Mutating a minibinder against a bacterial carbonic anhydrase

The target was a carbonic anhydrase from Pseudomonadota, with this sequence: MQEIKKLIDGYQRFHRKYFEEQPDVYESLFEQGQSPKFLVISCCDSRVHPAQVMDTVPGDIFVIRNVANLVPINEPDDKLHGTSAAMEFAVKHLEVKHIIVFGHSQCGGIKSLMEGDHLDHKYVFIDPWMEIARSARNKILLEHGDKEFSEQCALCEKASIETSLYNLMTFPWIKDRYDEGKLFIHGWYFDIDTGSLLGKQGEKFIPVKDLAISSK

The starting minibinder had this sequence: QRKRNFDELFTELRKIGFTRGDYYFFLDYVMMGGKESQLRDFVKNNFNYSEEMYQLLLELYRFFR

Folding the sequences together gives this model.
Amino acid sequence: MQEIKKLIDGYQRFHRKYFEEQPDVYESLFEQGQSPKFLVISCCDSRVHPAQVMDTVPGDIFVIRNVANLVPINEPDDKLHGTSAAMEFAVKHLEVKHIIVFGHSQCGGIKSLMEGDHLDHKYVFIDPWMEIARSARNKILLEHGDKEFSEQCALCEKASIETSLYNLMTFPWIKDRYDEGKLFIHGWYFDIDTGSLLGKQGEKFIPVKDLAISSK
Amino acid sequence: QRKRNFDELFTELRKIGFTRGDYYFFLDYVMMGGKESQLRDFVKNNFNYSEEMYQLLLELYRFFR
Repeated sequence: MQEIKKLIDGYQRFHRKYFEEQPDVYESLFEQGQSPKFLVISCCDSRVHPAQVMDTVPGDIFVIRNVANLVPINEPDDKLHGTSAAMEFAVKHLEVKHIIVFGHSQCGGIKSLMEGDHLDHKYVFIDPWMEIARSARNKILLEHGDKEFSEQCALCEKASIETSLYNLMTFPWIKDRYDEGKLFIHGWYFDIDTGSLLGKQGEKFIPVKDLAISSK
Repeated sequence: QRKRNFDELFTELRKIGFTRGDYYFFLDYVMMGGKESQLRDFVKNNFNYSEEMYQLLLELYRFFR
């Protein structure tokens, strides 16, 4: 019961801030609707909420959260695809200008992927989902098989961003906009240990303050 | 000249037996820095080779470039 009260208290602070002290934000959103320029694909990890890390206000970013911030391959079949549907809404309906695949250190999904099968543990939803990053795992084991497990996980977290960046291009309404210069795509990585935010430039991750904005 | 989108390309690949697992196997090649000039040998060594398979995978490789 005390844990629920903390959430209610937080809501009361949020309500005071945005409906009493700074009413312009939600008044604009109500009257004009949302118009975010960014889609952020992030992990469900409780330590890495993109609105907190980037200090955004309501309406600034459209956020997808899933295990390990993965982008699946485009499969327009009759099945249910939550991440793909949210991407379509952001790109076709909201017409965002940027997609950020927002990865992070100490990712539990990547760790599970790197551990492989265990006799006592099998996740019926997580394990098939993590197959999206299989190529990242394979690359790290081939190129860095001699590294400590924790270092392999850190390398795989960054490599999995690359697999998701490739899979974004399997969506025609992303690929077309990207090729026409109407949509920009980024891979970012948040290090929980240091608070550093890195961005992919070529094969390297560098501090986001050092990025060449058109490094594509 | 009309370029195929991914849906069209993957449909043609599936007609000749290409699966989602084959896509991720192909993505291994791309992720490890595989070159276009070596792609035919990669296809010959790792798939049931045909010129059609190679031409479709070449199109997919170029799709990511």

Every structure and binding outcome below is a prediction drawn from a modeled interface, and none was measured.

The first design made the mutation L27Q in helix 2 of the binder, where the leucine rested against the target's S135 and Y166. With glutamine there, the complex was predicted to be far less stable. No reliable binding pose emerged, so there were no new contacts to inspect. A polar amide is costly to bury without hydrogen-bond partners, which may have been the trouble. The starting design remained the parent, the best design so far and the base for the next mutation.

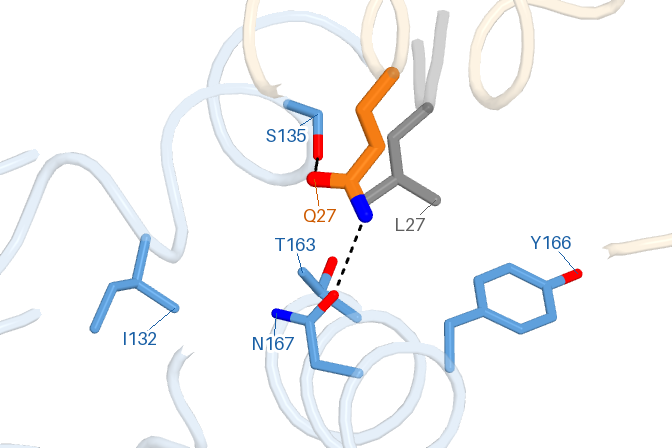
L27Q near the target's S135, T163 and Y166, with the old side chain in gray, the new one in orange and target residues in blue. These views use one predicted model apiece and draw its polar contacts as dashes; the text counts only contacts that most of the models share.

The next design carried F64L in helix 4, where the phenylalanine lay across the target's Y166, M169 and T170. In the model, this variant seemed to bind less strongly than the parent. Leucine reached only Y166, and new contacts from the binder's Y24 and M31 did not make up the difference. The broad ring probably spanned a patch that the smaller side chain could not, and F64 stayed.

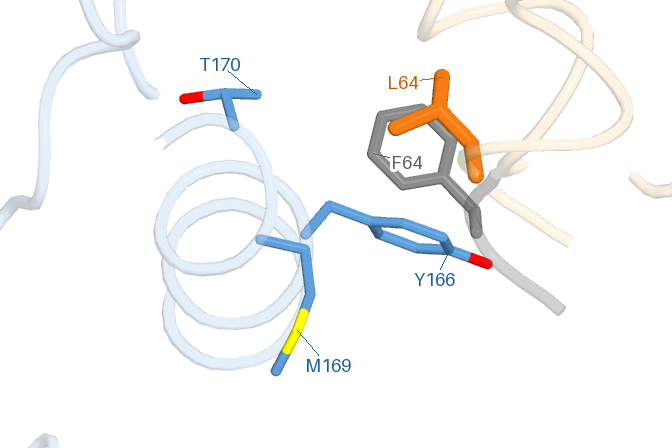
F64L beside the target's Y166, M169 and T170.

Next door, F63Y changed a phenylalanine that touched the target's M169 and K175 and made a backbone hydrogen bond to K175. For this variant, the interface was predicted to bind better. Tyrosine kept those contacts and added a hydrogen bond to the backbone of M169. At the target's R134, the binder gained packing from Y24 and lost a hydrogen bond from G21. A hydroxyl may have suited position 63 better than a purely nonpolar side chain did. This design became the parent.

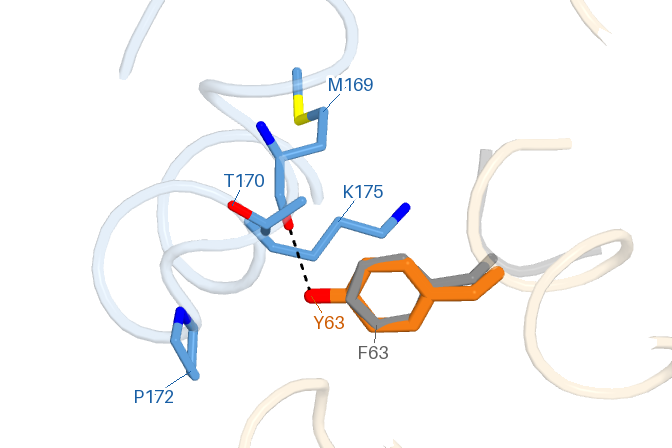
F63Y with the target's M169, T170, P172 and K175.

L27H put histidine in place of the leucine lying against the target's S135 and Y166. With this mutation, the binder was expected to bind far less tightly, and the parent was kept. As with glutamine, the binder could not be placed on the target with confidence. The two results suggested that this spot tolerated polar side chains poorly.

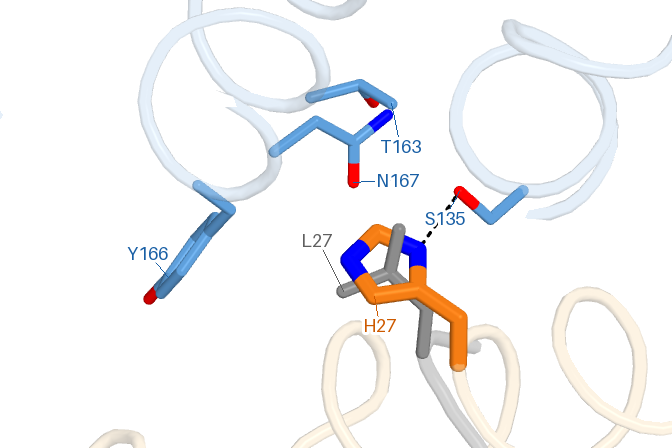
L27H among the target's S135, T163, Y166 and N167.

Y63S replaced the new tyrosine, which packed against and hydrogen-bonded to the target's M169 and K175. With serine in its place, the complex was predicted to be about as stable as before. At that position only the backbone hydrogen bond to K175 survived. Elsewhere, the binder's F6 gained contact with the target's N74, while its R20 lost packing against I73 and E75. Evidently neither the ring nor the bond to M169 was essential, so the contacts did not fully explain the earlier gain. The parent kept Y63.

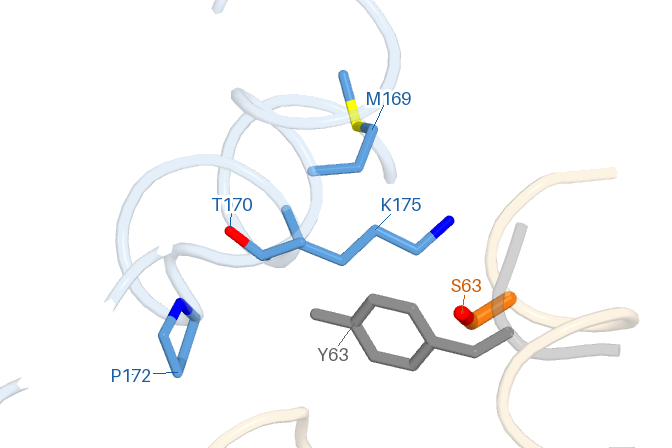
Y63S near the target's M169, P172 and K175.

L27I swapped the leucine touching the target's S135 and Y166 for its isomer. The modeled variant seemed to bind far less strongly than the parent and was set aside. Isoleucine held on to Y166 but lost S135, and backbone hydrogen bonds from the binder's D28 and M31 to the target's S135 and K139 disappeared. Isoleucine branches closer to the backbone, and in this parent that shape may have shifted how helix 2 sat.

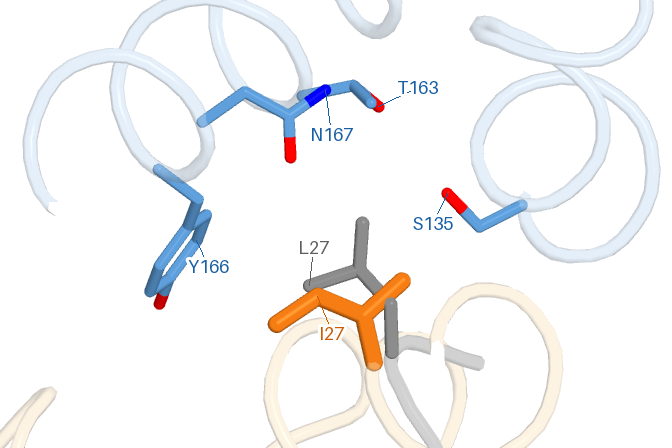
L27I with the target's S135, T163, Y166 and N167.

One turn along the helix, V30L enlarged a valine that leaned on the target's Y166. The resulting interface was computed to bind better. Leucine touched the same tyrosine, and the binder's G21 regained its backbone hydrogen bond to the target's R134. The longer side chain may have covered the ring more fully, and leucine also tends to favor a helix more than valine does. V30L joined F63Y in the parent.

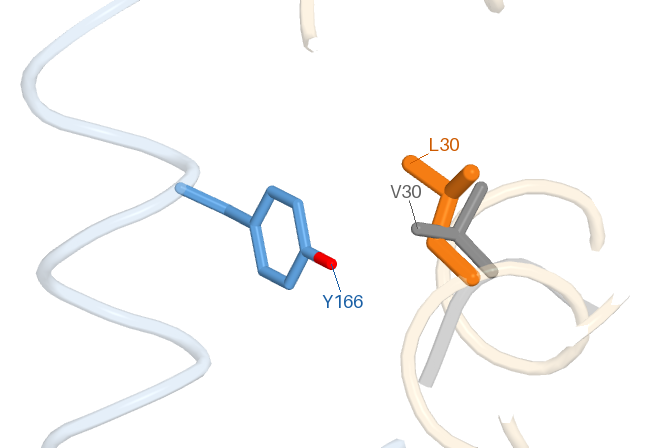
V30L beside the target's Y166.

In helix 1, F6L changed a phenylalanine that contacted the target's I73 and T170 in this parent. With F6L, the binder was expected to bind much less tightly. Leucine kept only T170. The binder's F10 and R14 found new contacts, but its N5 lost packing on the target's P172, and its G21 and Y63 lost hydrogen bonds to R134 and M169. Such scattered changes hinted at a shift of the whole binder, beyond the simple loss of a ring. The mutation was dropped.

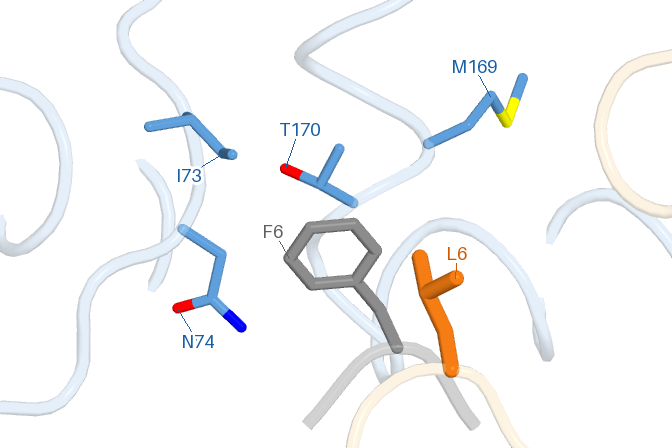
F6L near the target's I73, N74, M169 and T170.

M31R altered a helix 2 methionine nestled among the target's A136, K139, A159, E162, T163 and Y166, with a backbone hydrogen bond to K139. Once the binder acquired the arginine, the predicted complex was far less stable, and the parent stood. The model gave no trustworthy pose. A likely reason was that a bulky charged group fitted poorly in a pocket that had held a flexible, nonpolar chain.

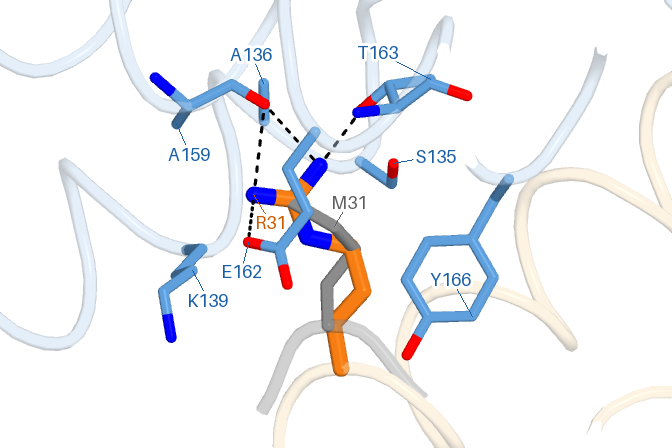
M31R among the target's A136, K139, A159, E162, T163 and Y166.

The next design combined F25D and D28L in helix 2. F25 only grazed the target's R134, while D28 sat against S135 and hydrogen-bonded to both S135 and N138. In the prediction, the double variant bound more strongly than the parent. D25 formed a salt bridge with R134, and L28 traded the aspartate's hydrogen bonds for packing against N138 and K139. Nearby, the binder's M31 gained the target's S135, and M32 exchanged N138 for E143. Pairing an acid with the arginine could have helped, as could laying leucine along the lysine's hydrocarbon stem, but neither mutation was tested alone. Both were carried forward.

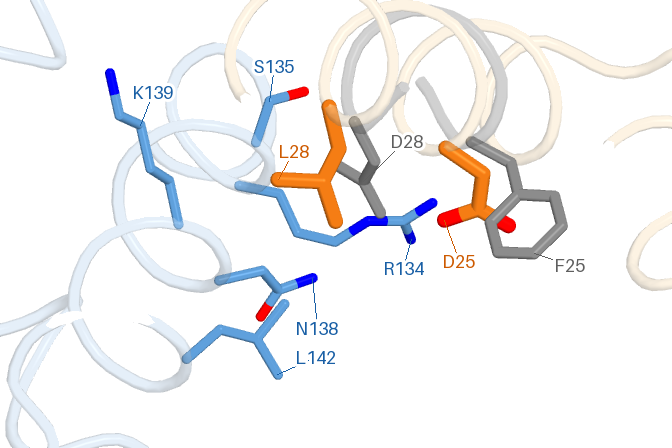
F25D and D28L with the target's R134, S135, N138, K139 and L142.

M31R was then made in this new parent, where the methionine filled the same pocket and also touched the target's S135. For this variant, the modeled interface bound far worse. This time there was a pose to read: arginine made a salt bridge with the target's E162 and hydrogen bonds to T163 and the backbone of A159. Meanwhile, the binder's Y24 lost its hydrogen bond to S135, and its L27 and L30 came away from T163 and Y166, respectively. The new polar bonds probably could not repay the cost of burying a charge and disturbing the neighbors. M31 stayed.

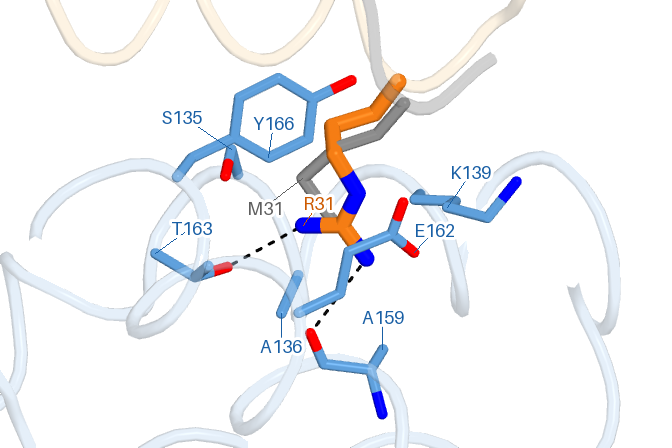
M31R with the target's S135, K139, A159, E162, T163 and Y166.

L30H replaced the leucine resting on the target's Y166. With histidine, the binder was expected to bind less tightly, so L30 was retained. H30 still touched Y166 and even hydrogen-bonded to it, but the binder's M31 lost contact with the target's A136 and A159. Here too, an added polar bond seemed to be worth less than the neighboring packing that was lost.

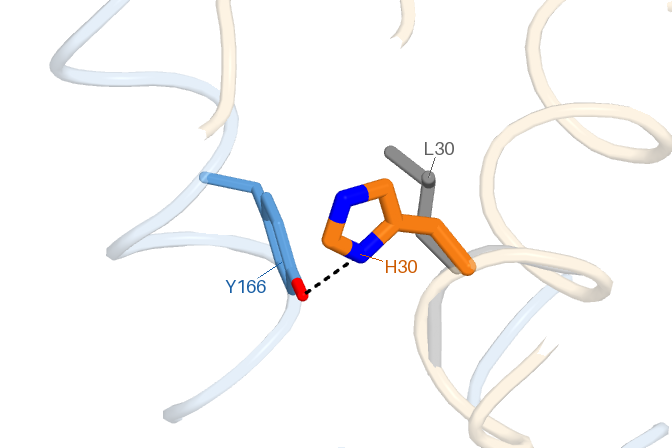
L30H next to the target's Y166.

F6T changed the helix 1 phenylalanine, which by now packed only against the target's T170. With threonine there, the complex was predicted to be about as stable as the parent's. T6 kept that packing and added a hydrogen bond to the backbone of T170, and the binder's F10 also came to rest on T170. The bond may have offset the smaller side chain in a way leucine could not, although the two mutations were made in different parents. The parent kept F6.

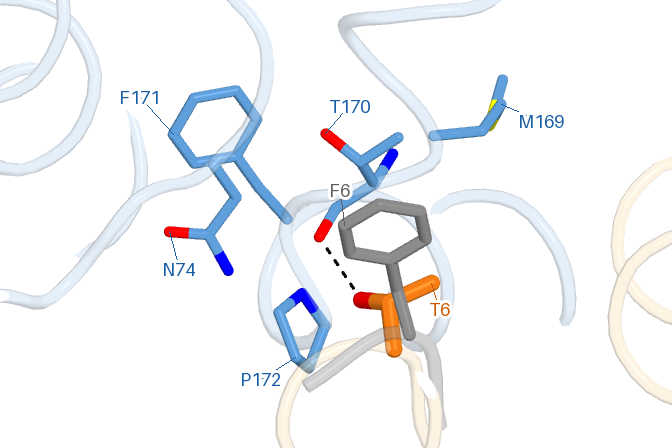
F6T near the target's N74, M169, T170 and P172.

L27I was made again, now in a parent whose leucine touched the target's S135, T163 and Y166. In the model, the variant seemed to bind about as strongly as the parent. Isoleucine lost T163 but held both S135 and Y166, while the binder's F6 and Y23 picked up the target's I73 and T170. V30L, F25D and D28L had arrived since the earlier attempt, and together they may have seated helix 2 firmly enough to absorb the change in shape. L27 remained in place.

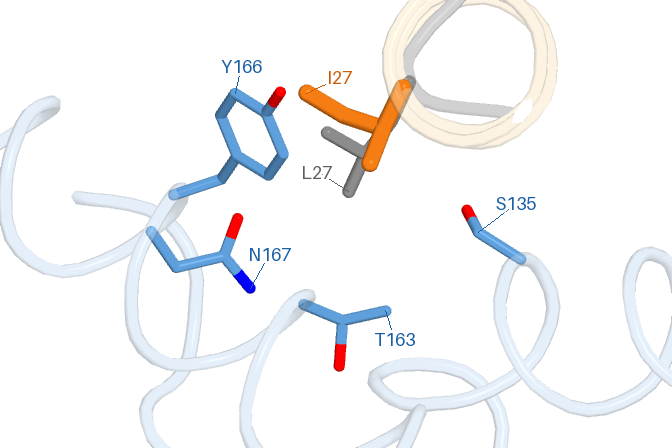
L27I among the target's S135, T163, Y166 and N167.

L27R put arginine in place of that same leucine, against the target's S135, T163 and Y166. For this variant, the interface was predicted to bind far worse, and the parent was unchanged. Arginine still reached S135 and Y166, but the binder's L30 lost Y166, and its M31 lost both A159 and the backbone hydrogen bond to K139. As with glutamine and histidine, a polar group was probably unwelcome here, and this long one appeared to unsettle its neighbors too.

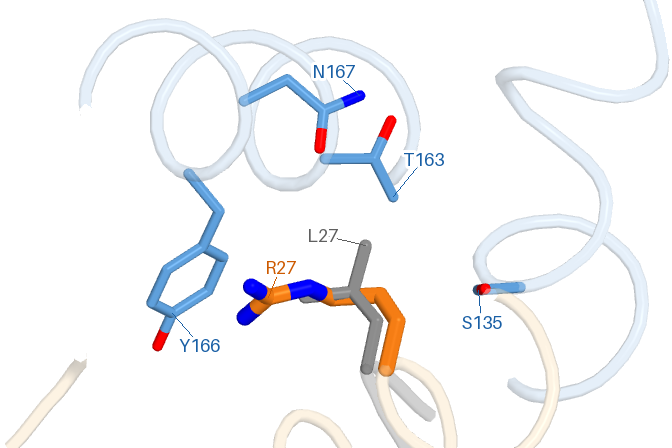
L27R beside the target's S135, T163, Y166 and N167.

The best design overall carried F25D, D28L, V30L and F63Y. It had a confidently modeled interface and was predicted to bind far better than the start. Its sequence was: QRKRNFDELFTELRKIGFTRGDYYDFLLYLMMGGKESQLRDFVKNNFNYSEEMYQLLLELYRYFR

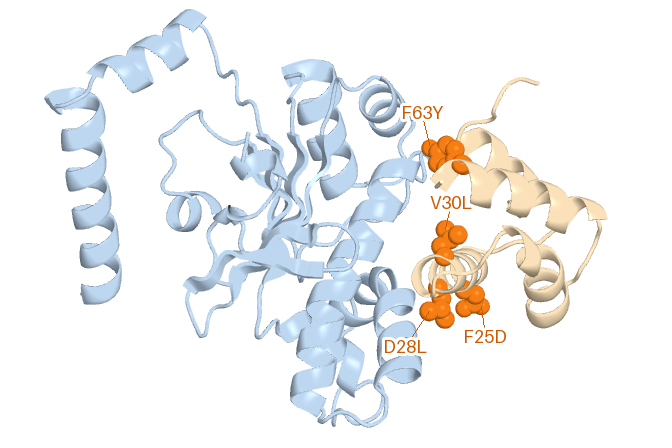
The whole final complex, with the target in pale blue, the binder in pale orange and the side chains that differ from the start as orange spheres.

Taken together, the predictions favored a nonpolar face on the binder's helix 2, with positions 27, 30 and 31 gathered around the target's Y166. Leucine was the safest choice at 27, since isoleucine was tolerated in one parent and very costly in another. Leucine beat both valine and histidine at 30, and methionine at 31 suited the pocket running from the target's A136 and K139 to A159 and T163. An acid at 25 facing the target's R134 and a leucine at 28 against N138 and K139 were favored as a pair.

Outside helix 2, the predictions preferred phenylalanine to leucine at binder position 64, where the ring covered the target's Y166, M169 and T170. Position 63 did better with tyrosine than phenylalanine and about equally well with serine. Position 6, against the target's T170, accepted phenylalanine or threonine, while leucine fared badly in the parent where it was tried. Above all, the predictions argued against polar or charged side chains at 27, 30 and 31. Even when these formed new hydrogen bonds or a salt bridge, nearby packing was lost and predicted binding fell.